Engineer: The target is the addiction module toxin RelE from Pseudomonadota: MEYDIMHIDVHQHAKQDLSQLWTDNPKAAASVEVVLEQLAADPKVIDKLTTHGDNTVGKNLINVKSWQRVRGIADLWRFRILETPATTYRIIYGYHWQTRQLCVFAVVEKETYDYDNLESSINKRILADWRDL

The starting design is a 75-residue minibinder: SVAPFIIRKKYLKEIGEEVIAEYPEFTETTAIFNAVVAEFDAAVKNGASPERLDEILRQLVSVVAKLTTLKLERQ

The two are predicted to dock like this:
Amino acid sequence: MEYDIMHIDVHQHAKQDLSQLWTDNPKAAASVEVVLEQLAADPKVIDKLTTHGDNTVGKNLINVKSWQRVRGIADLWRFRILETPATTYRIIYGYHWQTRQLCVFAVVEKETYDYDNLESSINKRILADWRDL
Amino acid sequence: SVAPFIIRKKYLKEIGEEVIAEYPEFTETTAIFNAVVAEFDAAVKNGASPERLDEILRQLVSVVAKLTTLKLERQ
Repeated sequence: MEYDIMHIDVHQHAKQDLSQLWTDNPKAAASVEVVLEQLAADPKVIDKLTTHGDNTVGKNLINVKSWQRVRGIADLWRFRILETPATTYRIIYGYHWQTRQLCVFAVVEKETYDYDNLESSINKRILADWRDL
Repeated sequence: SVAPFIIRKKYLKEIGEEVIAEYPEFTETTAIFNAVVAEFDAAVKNGASPERLDEILRQLVSVVAKLTTLKLERQ
């Protein structure tokens, strides 16, 4: 995506999650892609995605939280999209302060994803991809 | 297979159409939206490559994102 190159990268594994989401829930997938494009075009995206809570983002209806369980070893976050078909999904991303790069690592469903289970294959994947940046 | 691309176009188009129906005053962006949808339909009819279809779908995402931004500014 042309705007993604400027502010938000999407990791290969997250692209695979999005491809699967297009199969499983295409309405949610479309909403996620539209919001990612909106955020990629926003010059304040770094501030908005590294500030906790409902971000006040000129009507971008997202809620941001730090991933507390991995704090100290990774600068990982998630946002959720309000008032869309994607509301049950979470976008897991990281901020790399040295390069000032945001990178999306996963799209997960709230009901099946466990932030605290660091032994799960999905969490091992996310942490490995973070370290390989 | 073109079926995954047609599904993507369908649902992205639906998001844009909801905004256009609610805000008919977005005439300039609606014209771009309609042109991109028409370009996709023509590309499918003409047997365009997956890479070309994906390129048009990225343009569709961009214009739909603009429509949703314009909607949020009006709320």

Where do they meet?

Analyst: The binder's first helix lies against target Trp22, Pro26, Lys27 and Ala30, and its third against target Val34 and Glu37. Every structure, gain, loss and neutral result here is computed, not measured.

Engineer: Binder Ala65, in the third helix, rests against target Glu37. What's the verdict on p.Ala65Asn?

Analyst: Unfavourable, with much weaker predicted binding. No reliable pose emerges, perhaps because asparagine needs more room than alanine's methyl group.

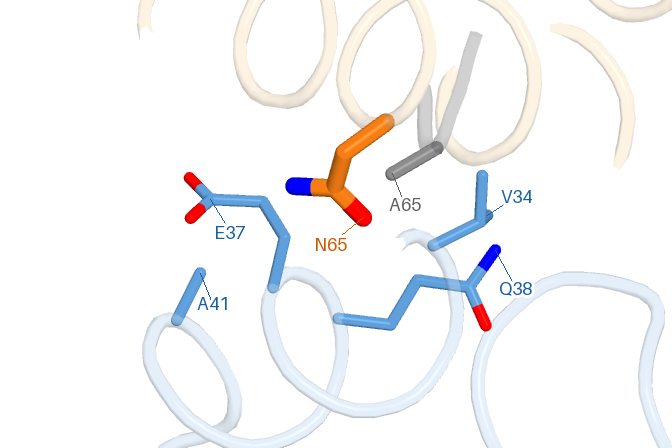
The p.Ala65Asn site, with the old side chain gray, the new one orange, and target Val34, Glu37, Gln38 and Ala41 blue. Only one of the repeated predictions is pictured each time, with dashes for its possible hydrogen bonds; only those that persist from model to model count as bonds in the text.

Engineer: Binder Val64 touches target Val34. Is p.Val64Pro a gain-of-affinity mutation?

Analyst: No, predicted affinity falls sharply. The binder shifts: its Pro64 meets target Val34 and Gln38, its Leu12 reaches target Trp22, and its Glu22 and Tyr23 engage target Lys59. Proline lacks a backbone hydrogen-bond donor and probably distorts the helix, outweighing those additions.

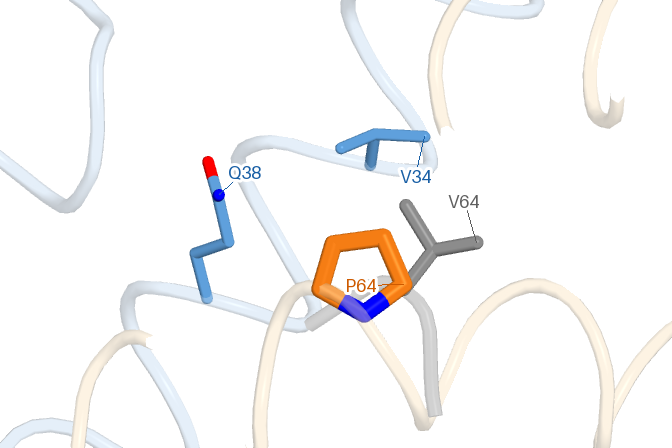
The p.Val64Pro site by target Val34 and Gln38, with the old binder superimposed on the new pose.

Engineer: Binder Ile7 contacts target Pro26, while binder Ser62 and Thr69 graze target Glu37 and Gln38, respectively. Do p.Ile7Ala, p.Ser62Phe and p.Thr69Tyr together reduce affinity?

Analyst: Yes, modelled affinity seems to drop steeply. Phe62 meets target Glu37 and Tyr69 target Gly58, but Ala7 has no lasting contact. Losing target Pro26 may matter, though the three effects can't be separated.

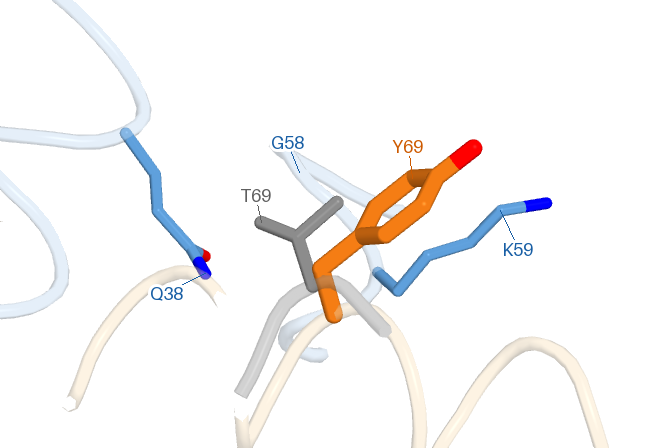
The p.Thr69Tyr site with target Gln38, Gly58 and Lys59.

Engineer: Binder Glu14, in the first helix, brushes target Lys27. Summarise the binding consequence of p.Glu14Lys.

Analyst: Greatly reduced predicted binding. Lys14 finds no stable partner, and binder Val64 loses target Val34. Reversing the charge plausibly turns attraction to target Lys27 into repulsion.

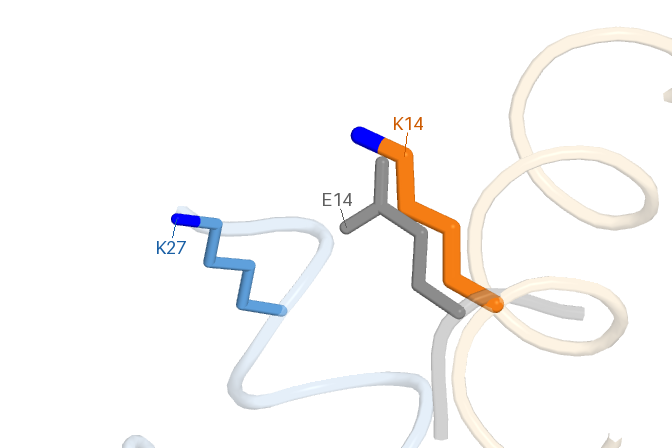
The p.Glu14Lys site with target Lys27.

Engineer: Binder Ala65 sits against target Glu37, binder Thr69 skims target Gln38, and the binder's terminal Gln75 has no regular partner. Assess whether combining p.Ala65Gln, p.Thr69Tyr and p.Gln75Trp damages binding.

Analyst: It does; predicted binding suffers badly, with no dependable pose. Crowding at position 65 would fit the asparagine result, but this candidate doesn't isolate it.

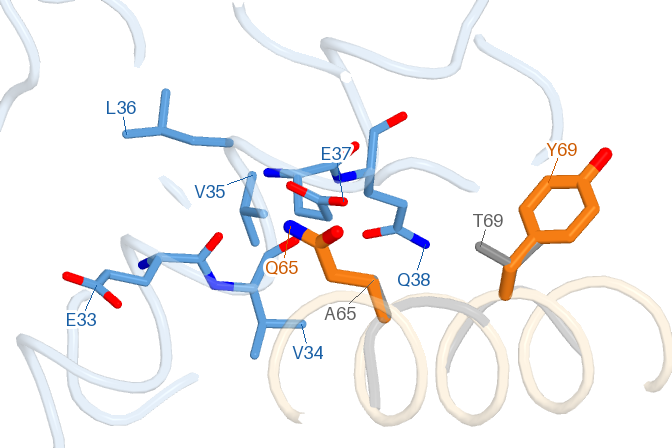
Mutations p.Ala65Gln and p.Thr69Tyr overlaid on the earlier pose, with target Glu33 through Gln38.

Engineer: Binder Ile15 touches target Ala30, binder Lys66 has no lasting contact, and binder Thr68 grazes target Val34 and Gln38. Explain briefly how p.Ile15Met, p.Lys66Arg and p.Thr68Gln change binding.

Analyst: They leave predicted binding about as is, so the start remains the incumbent. Met15 spans target Ala30 and Val34, Arg66 stays free, and Gln68 touches target Lys59 and hydrogen-bonds to target Asn60. Binder Val61 adds target Glu33 and Val34, and binder Ser62 hydrogen-bonds to target Glu37. The cost of ordering longer, flexible side chains may offset these contacts.

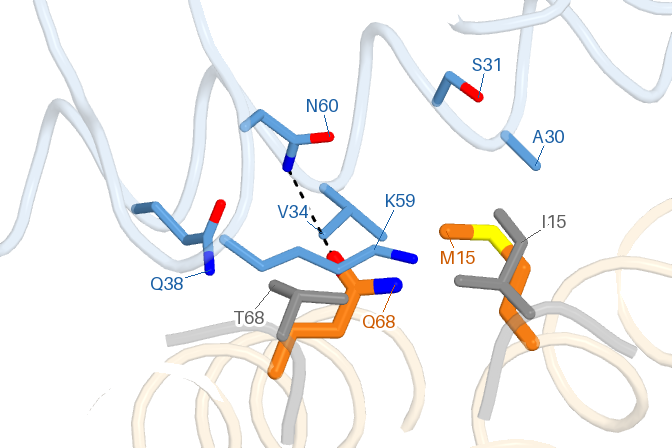
Mutations p.Thr68Gln and p.Ile15Met with target Ala30, Val34, Gln38, Lys59 and Asn60.

Engineer: What's the verdict on p.Ala65Lys, replacing the methyl group against target Glu37?

Analyst: Strongly unfavourable for predicted binding, with no trustworthy pose. Lysine could in principle pair with glutamate, but its bulk probably doesn't fit.

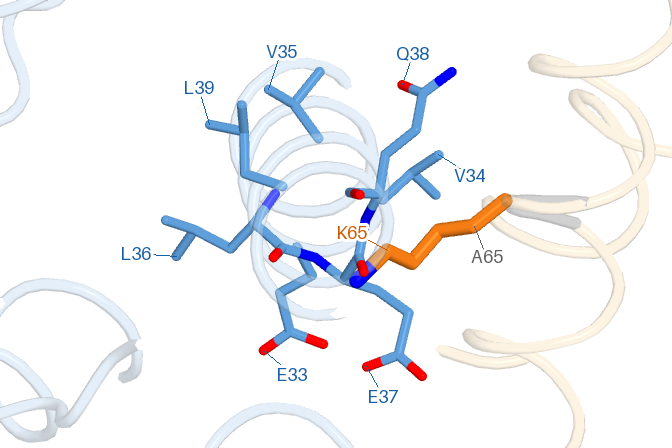
Mutation p.Ala65Lys overlaid on the earlier pose, with target Glu33 through Leu39.

Engineer: At that same contact with target Glu37, does p.Ala65His gain affinity?

Analyst: No, it greatly reduces computed affinity. The binder's placement becomes uncertain, suggesting that a ring is no easier to accommodate than a flexible chain.

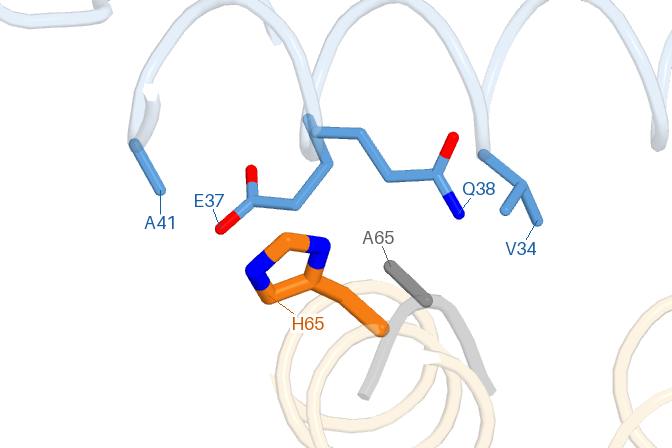
The p.Ala65His site with target Val34, Glu37, Gln38 and Ala41.

Engineer: Binder Tyr11, in the first helix, lies on target Pro26 and Lys27. Does p.Tyr11Lys reduce affinity?

Analyst: Yes, predicted affinity seems far lower, and no convincing pose appears. Aromatic rings sit well against proline; lysine probably sacrifices that fit while bringing positive charge near target Lys27.

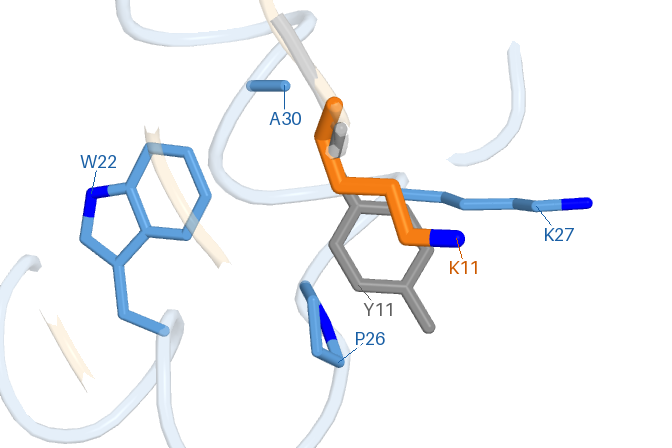
The p.Tyr11Lys site with target Trp22, Pro26, Lys27 and Ala30.

Engineer: Binder Tyr11 covers target Pro26 and Lys27, whereas binder Arg58 and Gln75 lack stable contacts. Summarise the consequence of p.Tyr11Trp, p.Arg58Leu and p.Gln75Phe together.

Analyst: Much reduced modelled binding, without a reliable pose. Tryptophan may be too large for tyrosine's place, though either accompanying mutation could be responsible.

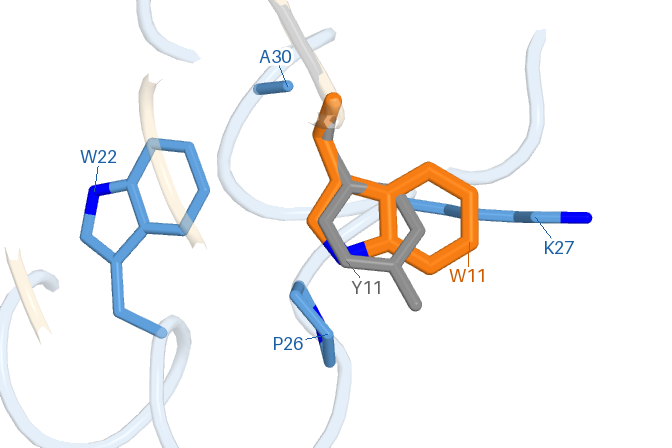
Mutation p.Tyr11Trp overlaid on the earlier pose, with target Trp22, Pro26, Lys27 and Ala30.

Engineer: In the binder's third helix, Asp54 and Arg74 have no regular partners, and Thr68 just reaches target Val34 and Gln38. Assess whether p.Asp54Glu, p.Thr68Ser and p.Arg74Ser damage binding.

Analyst: They don't; predicted binding improves, and this candidate becomes the incumbent. Ser68 settles against target Lys59, their backbones hydrogen-bonding, and binder Val19 also meets that lysine. Glu54 and Ser74 remain unengaged. The smaller serine may let the backbones approach, but no mutation earns sole credit.

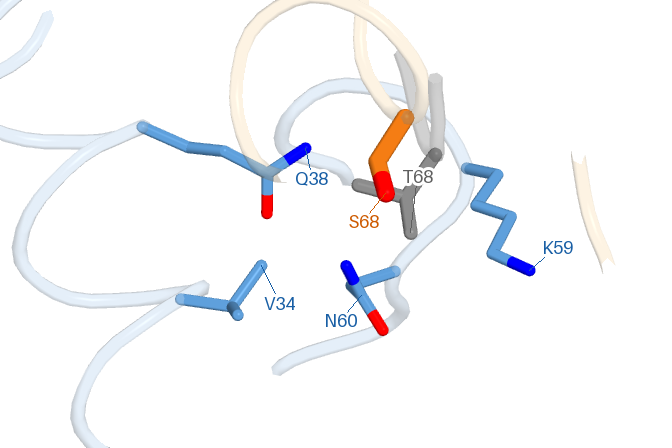
The p.Thr68Ser site with target Val34, Gln38, Lys59 and Asn60.

Engineer: Ser1, at the binder's tip, makes no lasting target contact. How does p.Ser1Asn change binding?

Analyst: It boosts predicted binding and is carried forward. Asn1 has no stable partner either, so contacts don't explain the gain.

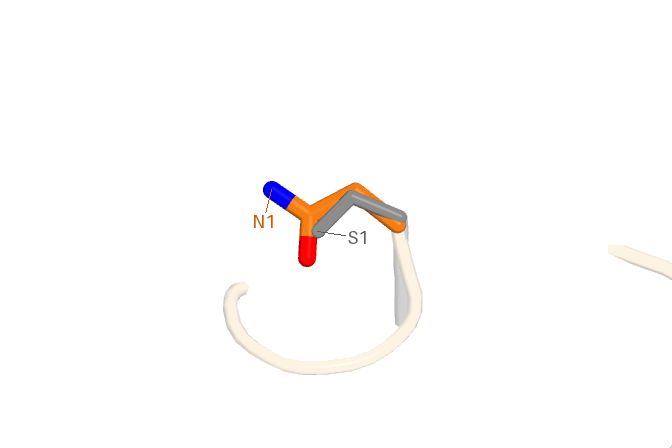
The p.Ser1Asn site, with no target residue near enough to draw.

Engineer: Binder Ser62 brushes target Glu37, while binder Ser68 and Lys71 touch target Lys59, the serine also bonding to its backbone. What's the verdict on p.Ser62Arg, p.Ser68Asp and p.Lys71Arg?

Analyst: Unfavourable, with far weaker predicted binding than the incumbent. Arg62 forms a salt bridge with target Glu37, and Asp68 hydrogen-bonds to target Gln38, Asn60 and the Lys59 backbone. However, Arg71 puts like charge near target Lys59, and binder Thr69 loses its hydrogen bond to target Gln38. Repulsion, or stripping water from aspartate, may outweigh the new bonds.

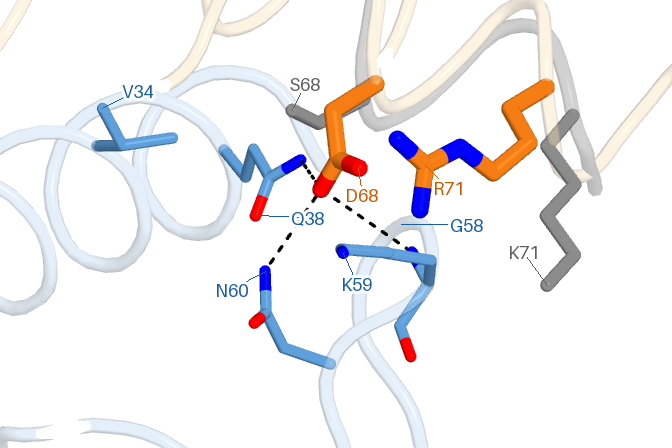
Mutations p.Ser68Asp and p.Lys71Arg with target Val34, Gln38, Gly58, Lys59 and Asn60.

Engineer: The incumbent's Ala65 nestles against target Glu37 and Gln38. Is p.Ala65Ile a gain-of-affinity mutation?

Analyst: No, expected affinity drops heavily, leaving no credible pose. A hydrophobic replacement fares like the polar ones, which points to size as the likely problem.

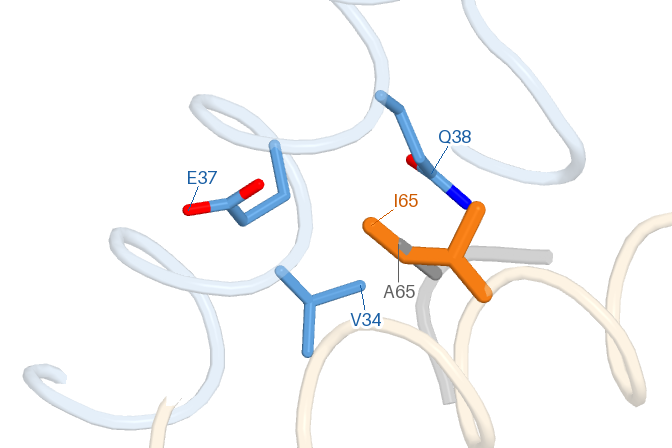
The p.Ala65Ile site with target Val34, Glu37 and Gln38.

Engineer: Binder Ile7 leans on target Pro26. Does p.Ile7Thr reduce affinity?

Analyst: No, predicted affinity seems to increase, and the mutation joins the incumbent. Thr7 still touches target Pro26. Its branched shape may preserve that contact with less exposed hydrophobic surface, though no new contact explains the gain.

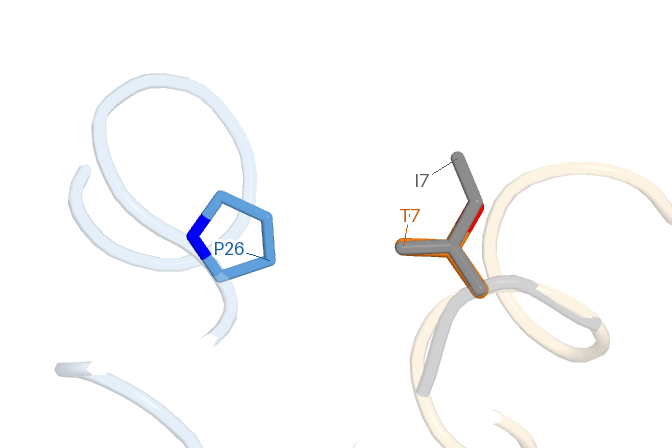
The p.Ile7Thr site with target Pro26.

Engineer: Neighbouring binder Ile6 has no persistent target contact. Summarise the consequence of p.Ile6Glu.

Analyst: Essentially unaltered predicted binding, so the incumbent stays. Glu6 is also unengaged, probably explaining why the charge is tolerated.

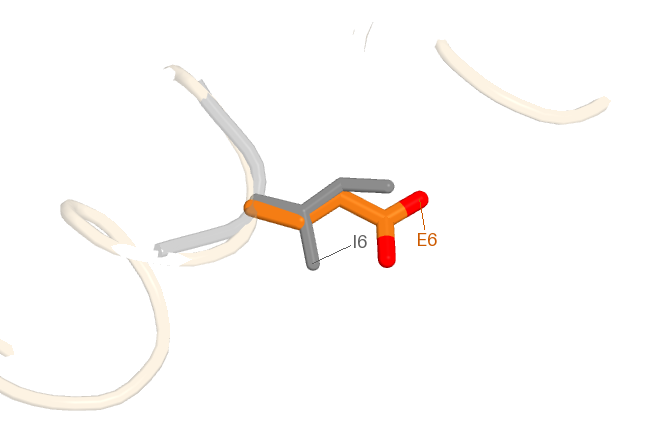
The p.Ile6Glu site, with no target residue near enough to draw.

Engineer: Which design is best overall?

Analyst: The one carrying p.Ser1Asn, p.Ile7Thr, p.Asp54Glu, p.Thr68Ser and p.Arg74Ser, with a confidently modelled interface and far better predicted binding than the start: NVAPFITRKKYLKEIGEEVIAEYPEFTETTAIFNAVVAEFDAAVKNGASPERLEEILRQLVSVVAKLSTLKLESQ

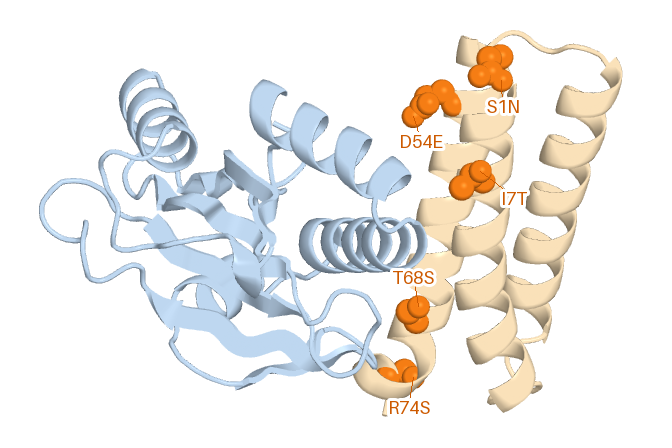
The final complex, with the target pale blue, the binder pale orange, and side chains differing from the start as orange spheres.

Engineer: What does this target want from a binder?

Analyst: The predictions favour two closely fitted helices. In the binder's first, Thr7 and aromatic Tyr11 cover target Pro26, the long Arg8 side chain lies on target Trp22, and hydrophobic Leu12 and Ile15 meet target Ala30. In its third, Val61, Val64 and tiny Ala65 fit along target Val34, Glu37 and Gln38. Small, polar binder Ser68 and Thr69 hydrogen-bond to target Gln38, and the serine's backbone bonds to that of target Lys59, a residue binder Tyr23 also touches.

They disfavour larger residues at binder position 65, proline at 64, and lysine at 11 or 14. Tyrosine at 69 and aspartate at 68 are suspect, though seen only alongside other mutations. Extra contacts alone don't ensure better predicted binding; preserving the close fit appears to matter more.